Editing a nanobody against ribosomal protein bS16

The target is the bacterial small ribosomal subunit protein bS16: MAVKIRLTRIGRHKDPFYRIVAADSRYARDGRYIEQIGYFDPQNGVENATIDEELALKWLNLGAQPSDTVKAVFKAKGLNAKHAGVEDKKPAKKAAKKVEEK

The starting nanobody, numbered sequentially along its chain: EVQLVESGGGLVQPGRSLTLSCAASGFNVSTNDMGWYRQAPGKQRELVAAIEYPRTTYADSVKGRFTISRDNAKNSIYLQMNSLRPEDTALYYCAKIRPVTVNGRPSFEADYWGQGTQVTVSS

Here is the predicted structure of the unmutated complex.
């Protein structure tokens, strides 16, 4: 019924690496998914995730629910502002910090 | 509409090099797994190389000779083929792939194929 945007594991042992995917919540976490939205390497931090922004916005507009880690990635990439008010509203206190894109 | 268009095939002498290109449209190569396959006459199509950013995988028969890469700005992937041998003669396909498990073993499934580009290695 519900679609989630979540991580599925690619890497093993010393190489933790994930796909960001849209998946039916009834599917096993590391199994089938509807489509891939990006890649995430936790060692590089959320701001350096690779995201297909158009596809991410499509799924958010369809009501897909991102996991907590995916929310952090989307926030770091500025997708909440582009999605026009679906985002978590906490970041105002940190707005003084300039964000440099790598 | 997803399209994959291979190019760069041809007739070359043993020991020479070729670079195959695959231009993708309808999706971003930067956020998808991609692969090169080949099919020699009378044989099954086989995976040659795969890229799961940043990981690459190669068939044993081409390891050390072939290199898969991508150019996200051109939305393309490449196969650099060095030290070509007559047994590398095949129709080479670009594919958009996804991981699957077959009988408990990790594998790939192709979602989309290109039409292929012929590589012939002959004197």
């Amino acid at each position: 019924m519900a679609v989630k945007i979540r991580l599925t594991r690619i890497g093993r042992h010393k190489d933790p690496f994930y796909r960001i995917v849209a998946a039916d919540s009834r599917y096993a976490r590391d199994g089938r998914y509807i489509e891939q939205i990006g890649y995430f390497d936790p060692q590089n931090g959320v701001e350096n995730a690779t995201i297909d922004e158009e596809l991410a916005l499509k799924w958010l507009n369809l009501g897909a629910q991102p996991s907590d880690t995916v929310k952090a990635v989307f926030k770091a990439k500025g997708l909440n502002a582009k999605h026009a008010g679906v985002e978590d509203k906490k970041p105002a206190k940190k707005a003084a910090k300039k964000v440099e894109e790598k | 509409e997803v399209q994959l268009v291979e190019s760069g095939g041809g007739l070359v002498q043993p020991g020479r090099s070729l670079t195959l290109s695959c231009a993708a449209s309808g999706f971003n190569v930067s956020t998808n797994d991609m692969g090169w396959y080949r099919q020699a006459p009378g044989k099954q199509r086989e995976l040659v190389a795969a890229i799961e950013y940043p990981r690459t995988t190669y068939a044993d028969s081409v390891k050390g000779r072939f290199t898969i890469s991508r150019d996200n700005a051109k939305n393309s992937i490449y196969l650099q083929m060095n030290s070509l041998r007559p047994e590398d003669t095949a129709l080479y396909y670009c594919a958009k792939i996804r991981p699957v498990t077959v009988n408990g073993r990790p594998s790939f499934e192709a979602d989309y194929w290109g039409q292929g580009t012929q590589v012939t290695v002959s004197s």

All structures and effects on binding here are a model's predictions, plausible but unmeasured.

1. What happens on changing the binder's tyrosine 53 to glycine, in CDR2? The result is expected to be a much stronger binder and becomes the working design. Tyr53 rests against target Tyr39, whereas Gly53 makes a backbone hydrogen bond to it. With these neighbours in the loop, glycine may let the backbone settle into bonding position.

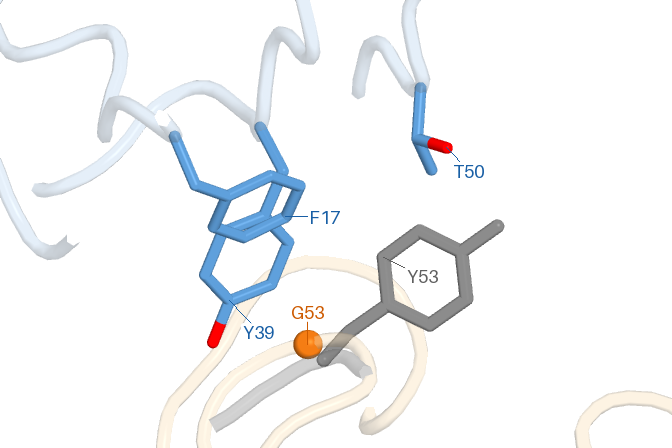
Tyrosine 53 to glycine near target Phe17 and Tyr39, with the old side chain gray, the new orange and target residues blue. Each close-up shows one of several predicted models, with close polar atoms joined by dashes; only those that persist from model to model count as bonds in the text.

2. What about glutamate 52 to aspartate, next door? This is expected to be a weaker binder, so Glu52 stays. Both acids form a salt bridge with target Arg19, leaving the loss unexplained by contacts alone. Perhaps the shorter aspartate reaches the arginine less comfortably.

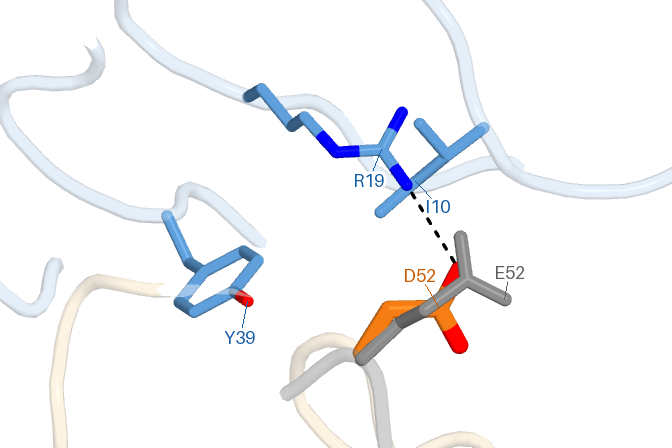
Glutamate 52 to aspartate near target Ile10, Arg19 and Tyr39.

3. How does CDR3 take valine 100 to alanine, threonine 101 to isoleucine and valine 102 to isoleucine? A much weaker binder is expected, and the edits are dropped. None of the original residues holds a steady contact, and the variant cannot be placed reliably on the target, so the cause is unclear.

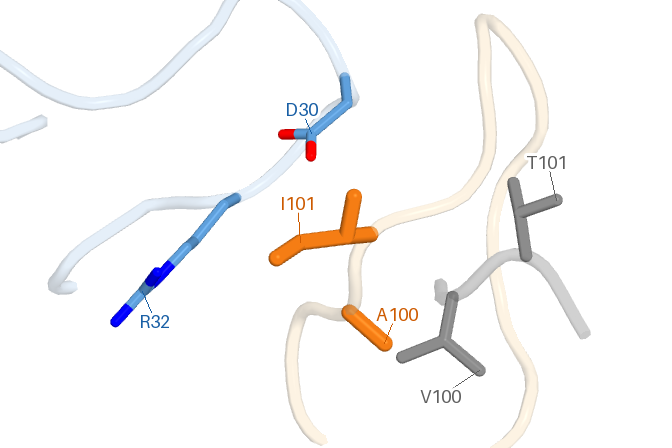
Valine 100 to alanine and threonine 101 to isoleucine, overlaid on the earlier pose near target Asp30 and Arg32.

4. What does arginine 98 to lysine do in CDR3? It is expected to give a weaker binder, and Arg98 remains. Both residues lie against target Tyr33 and hydrogen-bond to its backbone. Lysine even adds a bond to the backbone of target Ile34, so the contacts do not account for the decline.

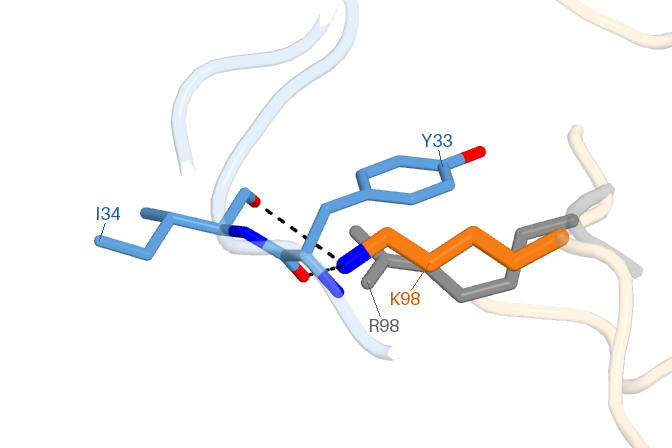
Arginine 98 to lysine beside target Tyr33 and Ile34.

5. What follows from serine 30 to glycine, arginine 55 to serine and proline 99 to leucine? The variant is expected to be a much weaker binder and is set aside. Position 30 only grazes the target either way. Ser55 loses the salt bridge to target Asp15, while Leu99 merely brushes target Arg19, where proline sits against both Arg19 and Tyr33. Either loss could contribute.

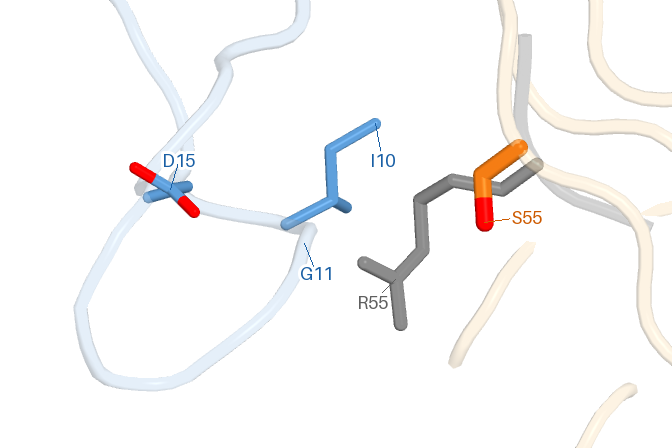
Arginine 55 to serine near target Ile10 and Asp15.

6. And threonine 101 to isoleucine alone? An equally strong binder is expected, more or less, and the working design keeps Thr101. Neither residue has a lasting target contact. The loss in step 3 therefore probably involves the other edits or the combination.

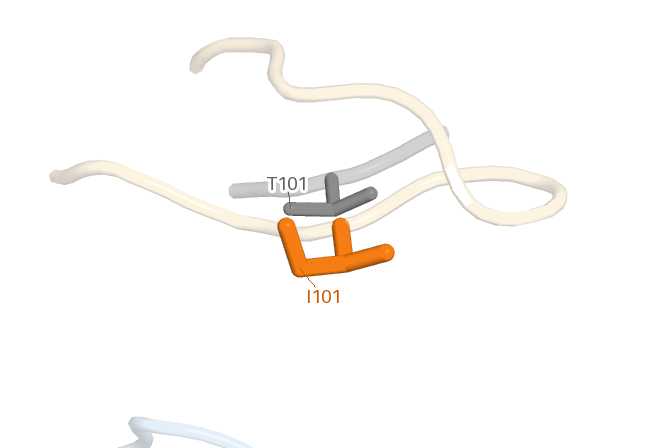
Threonine 101 to isoleucine, with no target residue close enough to draw.

7. What comes of threonine 31 to serine, aspartate 33 to proline and arginine 98 to lysine? This is expected to be a much weaker binder and is not kept. Its placement is uncertain, but the old contacts show what is at stake in CDR1. Thr31 nestles against target Ile37, Gly38, Thr50, Ile51 and Asp52. Asp33 pairs with target Arg19 and hydrogen-bonds to Tyr39, partly through backbone. Proline has neither a charge nor a backbone NH, which may compound the cost of Lys98 seen in step 4.

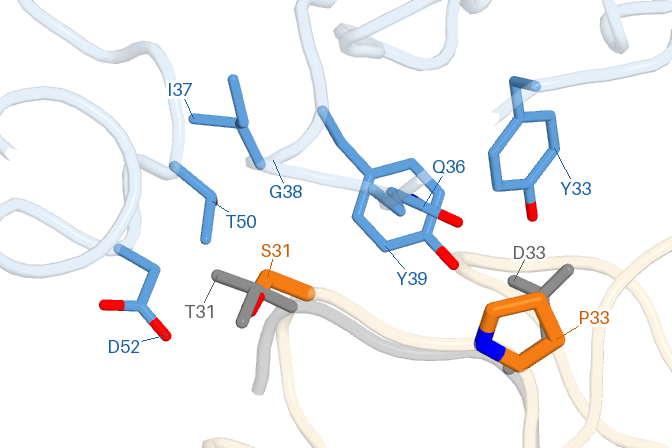
Threonine 31 to serine and aspartate 33 to proline near target Gly38, Tyr39 and Thr50.

8. How do serine 30 to leucine, aspartate 33 to isoleucine and arginine 98 to tryptophan fare? They are expected to make a much weaker binder and are discarded. Leu30 meets target Thr50, and Trp98 lies against target Arg32 and Tyr33 without arginine's hydrogen bond. Ile33 gives up the bonds to target Arg19 and Tyr39. Nearby, binder Asn32 loses its backbone bond and Thr31 some of its packing. Added nonpolar contact seems a poor substitute for this polar network.

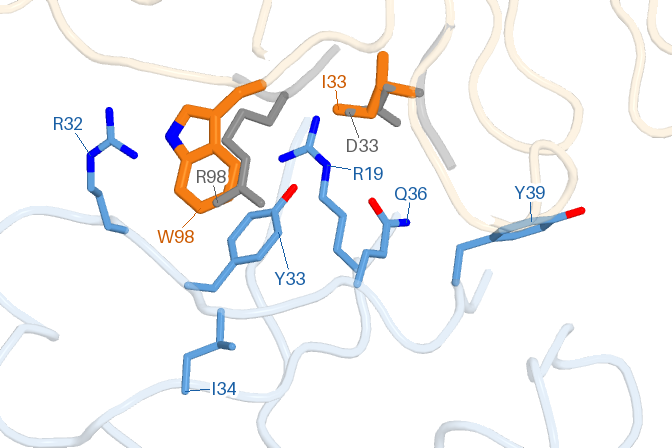
Aspartate 33 to isoleucine and arginine 98 to tryptophan near target Arg19, Tyr33 and Tyr39.

9. What about threonine 31 to methionine, asparagine 32 to serine and arginine 55 to tyrosine? A much weaker binder is expected, so the working design stands. Met31 loses threonine's contact with target Ile37 and Gly38, while Ser32 keeps the backbone bond to target Tyr39. Tyr55 trades the salt bridge with target Asp15 for a hydrogen bond and leans on Ile10, Gly11 and Phe17. Methionine may be too long for its site, though this step does not isolate it.

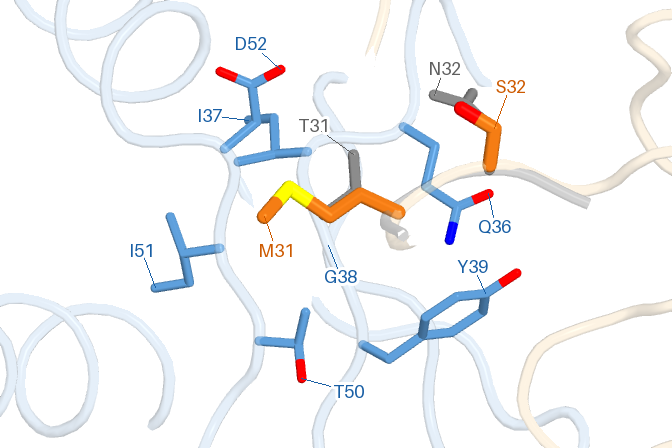
Threonine 31 to methionine and asparagine 32 to serine near target Ile37, Gly38 and Tyr39.

10. Where do asparagine 32 to tryptophan, proline 54 to isoleucine and proline 99 to asparagine lead? The variant is expected to be a much weaker binder and is dropped. No dependable complex emerges. In the working design, Asn32 bonds to target Tyr39, Pro54 touches target Phe17, and Pro99 meets target Arg19 and Tyr33. Tryptophan's bulk or the loss of loop-stiffening prolines might disturb that fit.

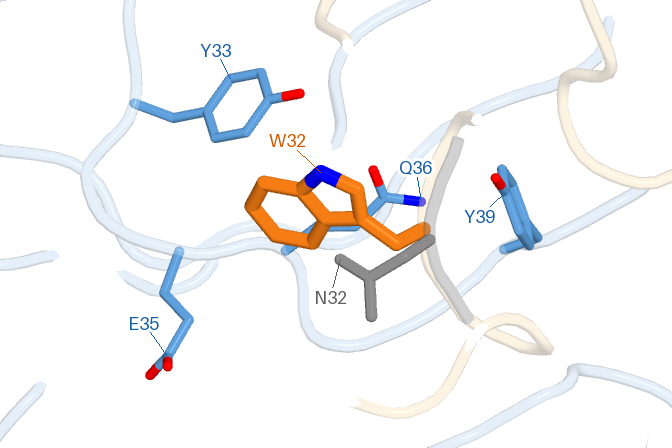
Asparagine 32 to tryptophan near target Gln36 and Tyr39.

11. What is the effect of asparagine 28 to glutamine, asparagine 32 to phenylalanine and aspartate 33 to glutamate? Together they are expected to yield a much weaker binder, and none is kept. The new contacts are uncertain. Asn28 ordinarily hydrogen-bonds to target Asp52, while Asn32 and Asp33 hold target Tyr39. Every replacement is larger, so CDR1 may no longer fit closely enough.

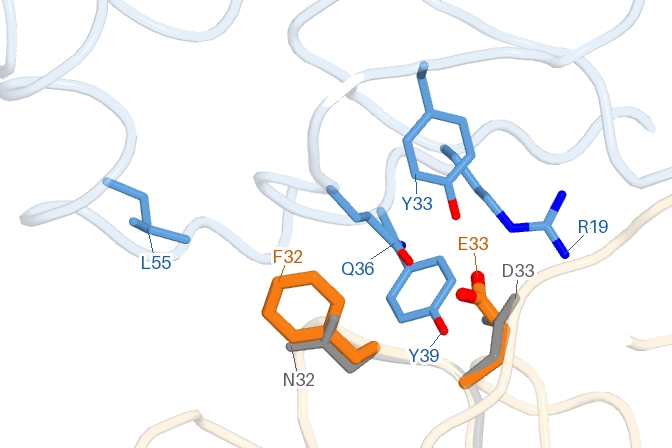
Asparagine 32 to phenylalanine and aspartate 33 to glutamate, overlaid on the earlier pose near target Arg19 and Tyr39.

12. How does CDR2 take glycine 53 to phenylalanine, proline 54 to lysine and arginine 55 to glutamate? This is expected to be a stronger binder, and all three edits enter the working design. Phe53 retains the backbone bond to target Tyr39 and adds packing against Phe17, Tyr39 and Asp41. Lys54 touches target Phe17, as proline does. Glu55 gives up the salt bridge to target Asp15 but rests on Ile10 and Phe17, and binder Glu52 now reaches Ile10 too. Fuller coverage of this largely nonpolar patch plausibly explains the joint gain.

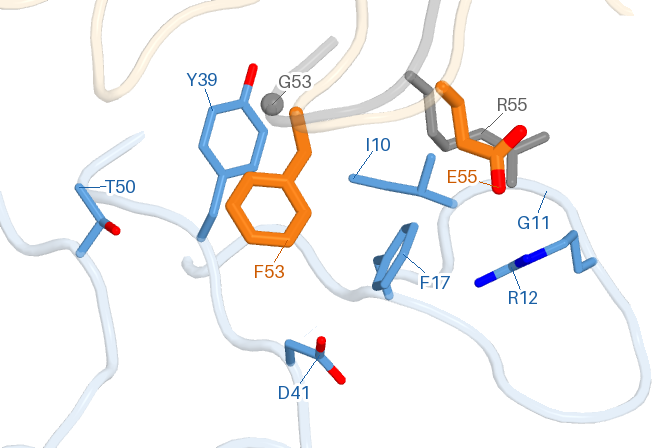
Glycine 53 to phenylalanine and arginine 55 to glutamate near target Ile10, Phe17 and Tyr39.

13. What happens with serine 30 to glycine, aspartate 33 to glycine and glutamate 52 to arginine? A much weaker binder is expected, and the edits are left behind. The variant has no trustworthy pose. Both acids that pair with target Arg19 are gone, and Arg52 could repel it, a likely reason for the loss.

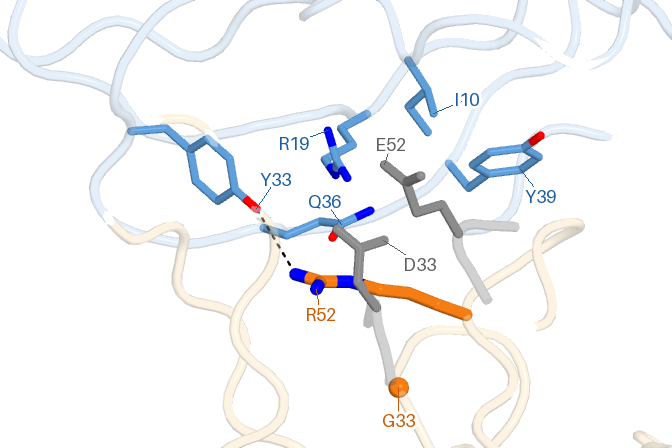
Aspartate 33 to glycine and glutamate 52 to arginine near target Arg19 and Tyr39.

14. What about phenylalanine 53 to glycine, lysine 54 to arginine and glutamate 55 to leucine? The binder is expected to be about as strong, so the working design is unchanged. Gly53 keeps the backbone bond without the ring's packing, and binder Thr31 loses its backbone bond to target Gln36. Arg54 adds salt bridges to target Asp15 and Asp41, which may compensate. Leu55 covers target Ile10 and Phe17 as glutamate does, suggesting that charge is dispensable there.

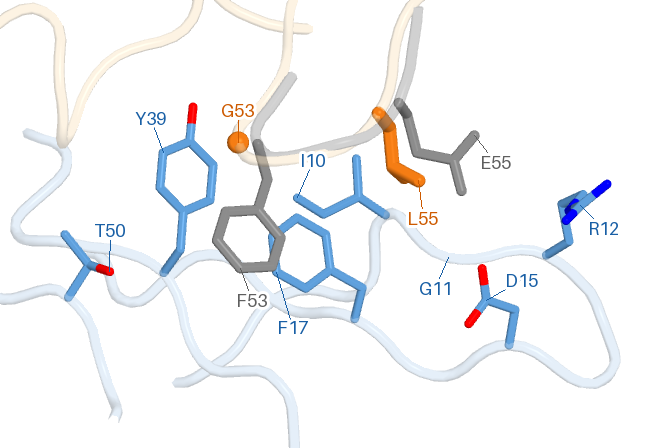
Phenylalanine 53 to glycine and glutamate 55 to leucine near target Ile10, Phe17 and Tyr39.

15. And phenylalanine 53 to leucine, lysine 54 to glycine and glutamate 55 to serine? This version is expected to be a much weaker binder and is set aside. It cannot be positioned with confidence. All three original residues touch target Phe17, so shrinking them together may leave that ring poorly covered.

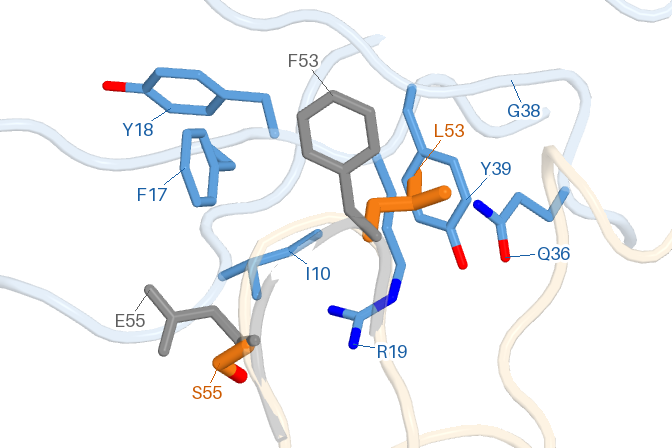
Phenylalanine 53 to leucine and glutamate 55 to serine, overlaid on the earlier pose near target Phe17 and Tyr39.

16. What does phenylalanine 53 to valine do alone? It is expected to produce a much weaker binder, so Phe53 stays. No reliable pose is found. Losing the ring's contact with target Phe17 and Tyr39 is unlikely to be the whole cause, since glycine serves in other versions of the loop. Valine branches right beside the backbone and may hinder the hydrogen bond to Tyr39.

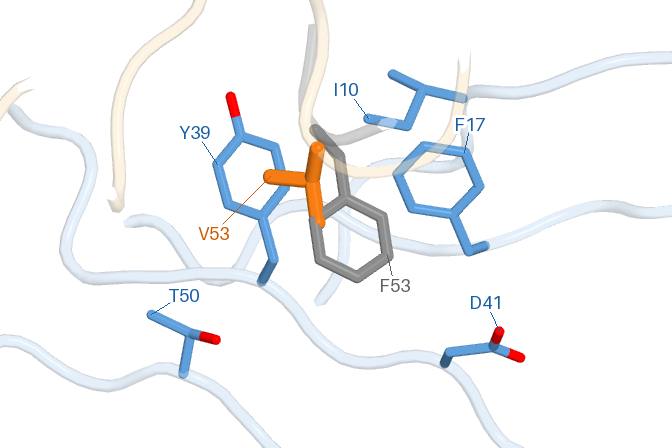
Phenylalanine 53 to valine near target Phe17, Tyr39 and Asp41.

17. What does phenylalanine 53 to tyrosine do alone? A binder of similar strength is expected, and Phe53 is retained. Tyrosine preserves the packing and backbone bond, adding a hydrogen bond to target Asn44 without clear benefit. Tyr53 lacks that backbone bond in the starting design, so the value of a ring here appears to depend on its neighbours.

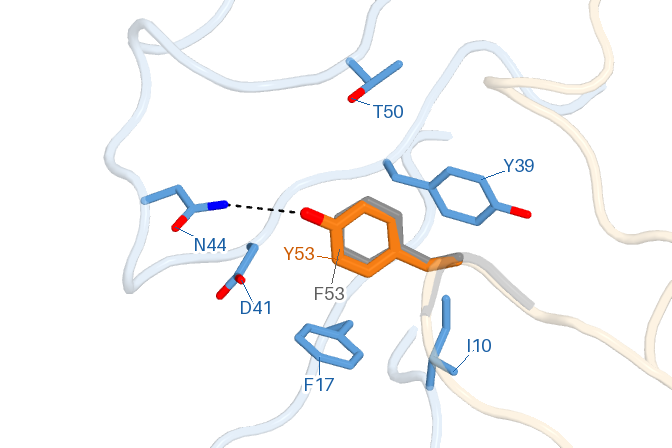
Phenylalanine 53 to tyrosine near target Phe17, Tyr39 and Asn44.

18. How do serine 30 to glycine, aspartate 33 to asparagine and phenylalanine 53 to isoleucine fare? The result is expected to be a much weaker binder and is discarded. Its pose is too uncertain to read. Asn33 lacks the charge that pairs with target Arg19, and isoleucine branches like valine, so either could be responsible.

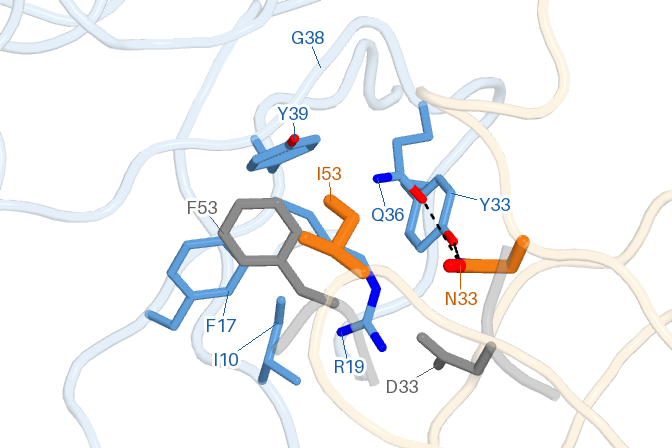
Aspartate 33 to asparagine and phenylalanine 53 to isoleucine near target Phe17, Arg19 and Tyr39.

19. What comes of asparagine 28 to threonine, phenylalanine 53 to glycine and glutamate 55 to arginine? A weaker binder is expected, and the edits are not adopted. Thr28 loses the hydrogen bond to target Asp52, and Gly53 loses the ring's packing. Arg55 bonds to the backbone of target Ile10 but leaves Phe17 and brings positive charge close to Arg12. New salt bridges from binder Lys54 to target Asp15 and Asp41 apparently do not offset these costs.

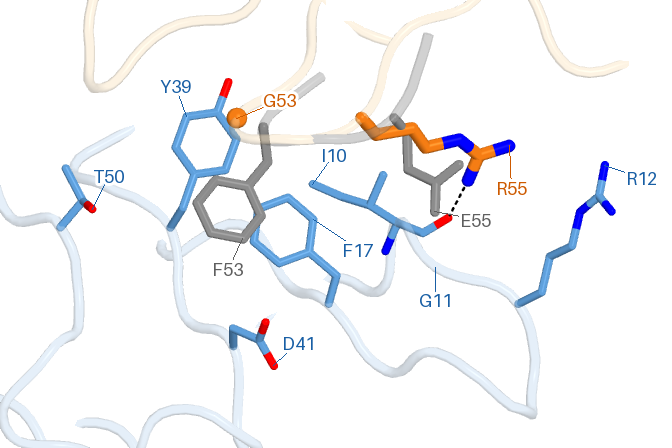
Phenylalanine 53 to glycine and glutamate 55 to arginine near target Ile10, Arg12 and Tyr39.

The best design comes from step 12 and is expected to be a much stronger binder than the start, with a confidently predicted interface. Its net edits are tyrosine 53 to phenylalanine, proline 54 to lysine and arginine 55 to glutamate.

Its sequence is: EVQLVESGGGLVQPGRSLTLSCAASGFNVSTNDMGWYRQAPGKQRELVAAIEFKETTYADSVKGRFTISRDNAKNSIYLQMNSLRPEDTALYYCAKIRPVTVNGRPSFEADYWGQGTQVTVSS

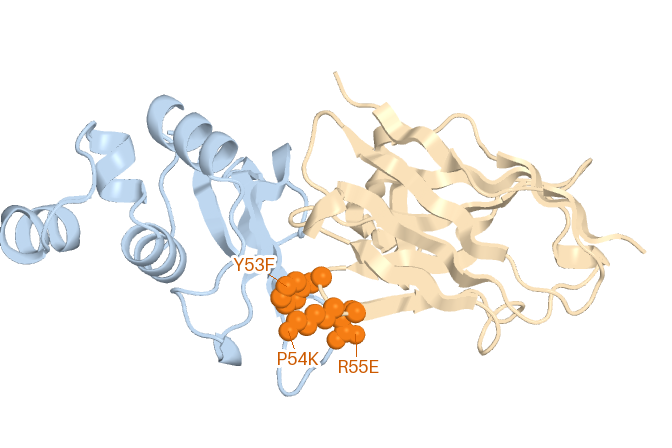
The final complex, with the target pale blue, the binder pale orange and side chains that differ from the start as orange spheres.

Against this target, the predictions favor backbone hydrogen bonds from binder positions 32, 33 and 53 to Tyr39, on a target strand, with binder Asp33 and Glu52 both pairing with target Arg19. They favor an aromatic ring at 53 against target Phe17 and Tyr39 when long side chains at 54 and 55 cover target Phe17 and Ile10. Glycine at 53 does about as well alongside Arg54 and Leu55. Arginine is preferred to lysine at 98, against target Tyr33. Compact Asn28, Thr31 and Pro99 also seem worth keeping in the binder, though the evidence for them, as for Asp33, comes from combined edits.

The predictions disfavor valine at 53 and a shorter acid at 52. They also go against combinations that remove the acids facing target Arg19, enlarge the central CDR1 residues or shrink positions 53 to 55 together.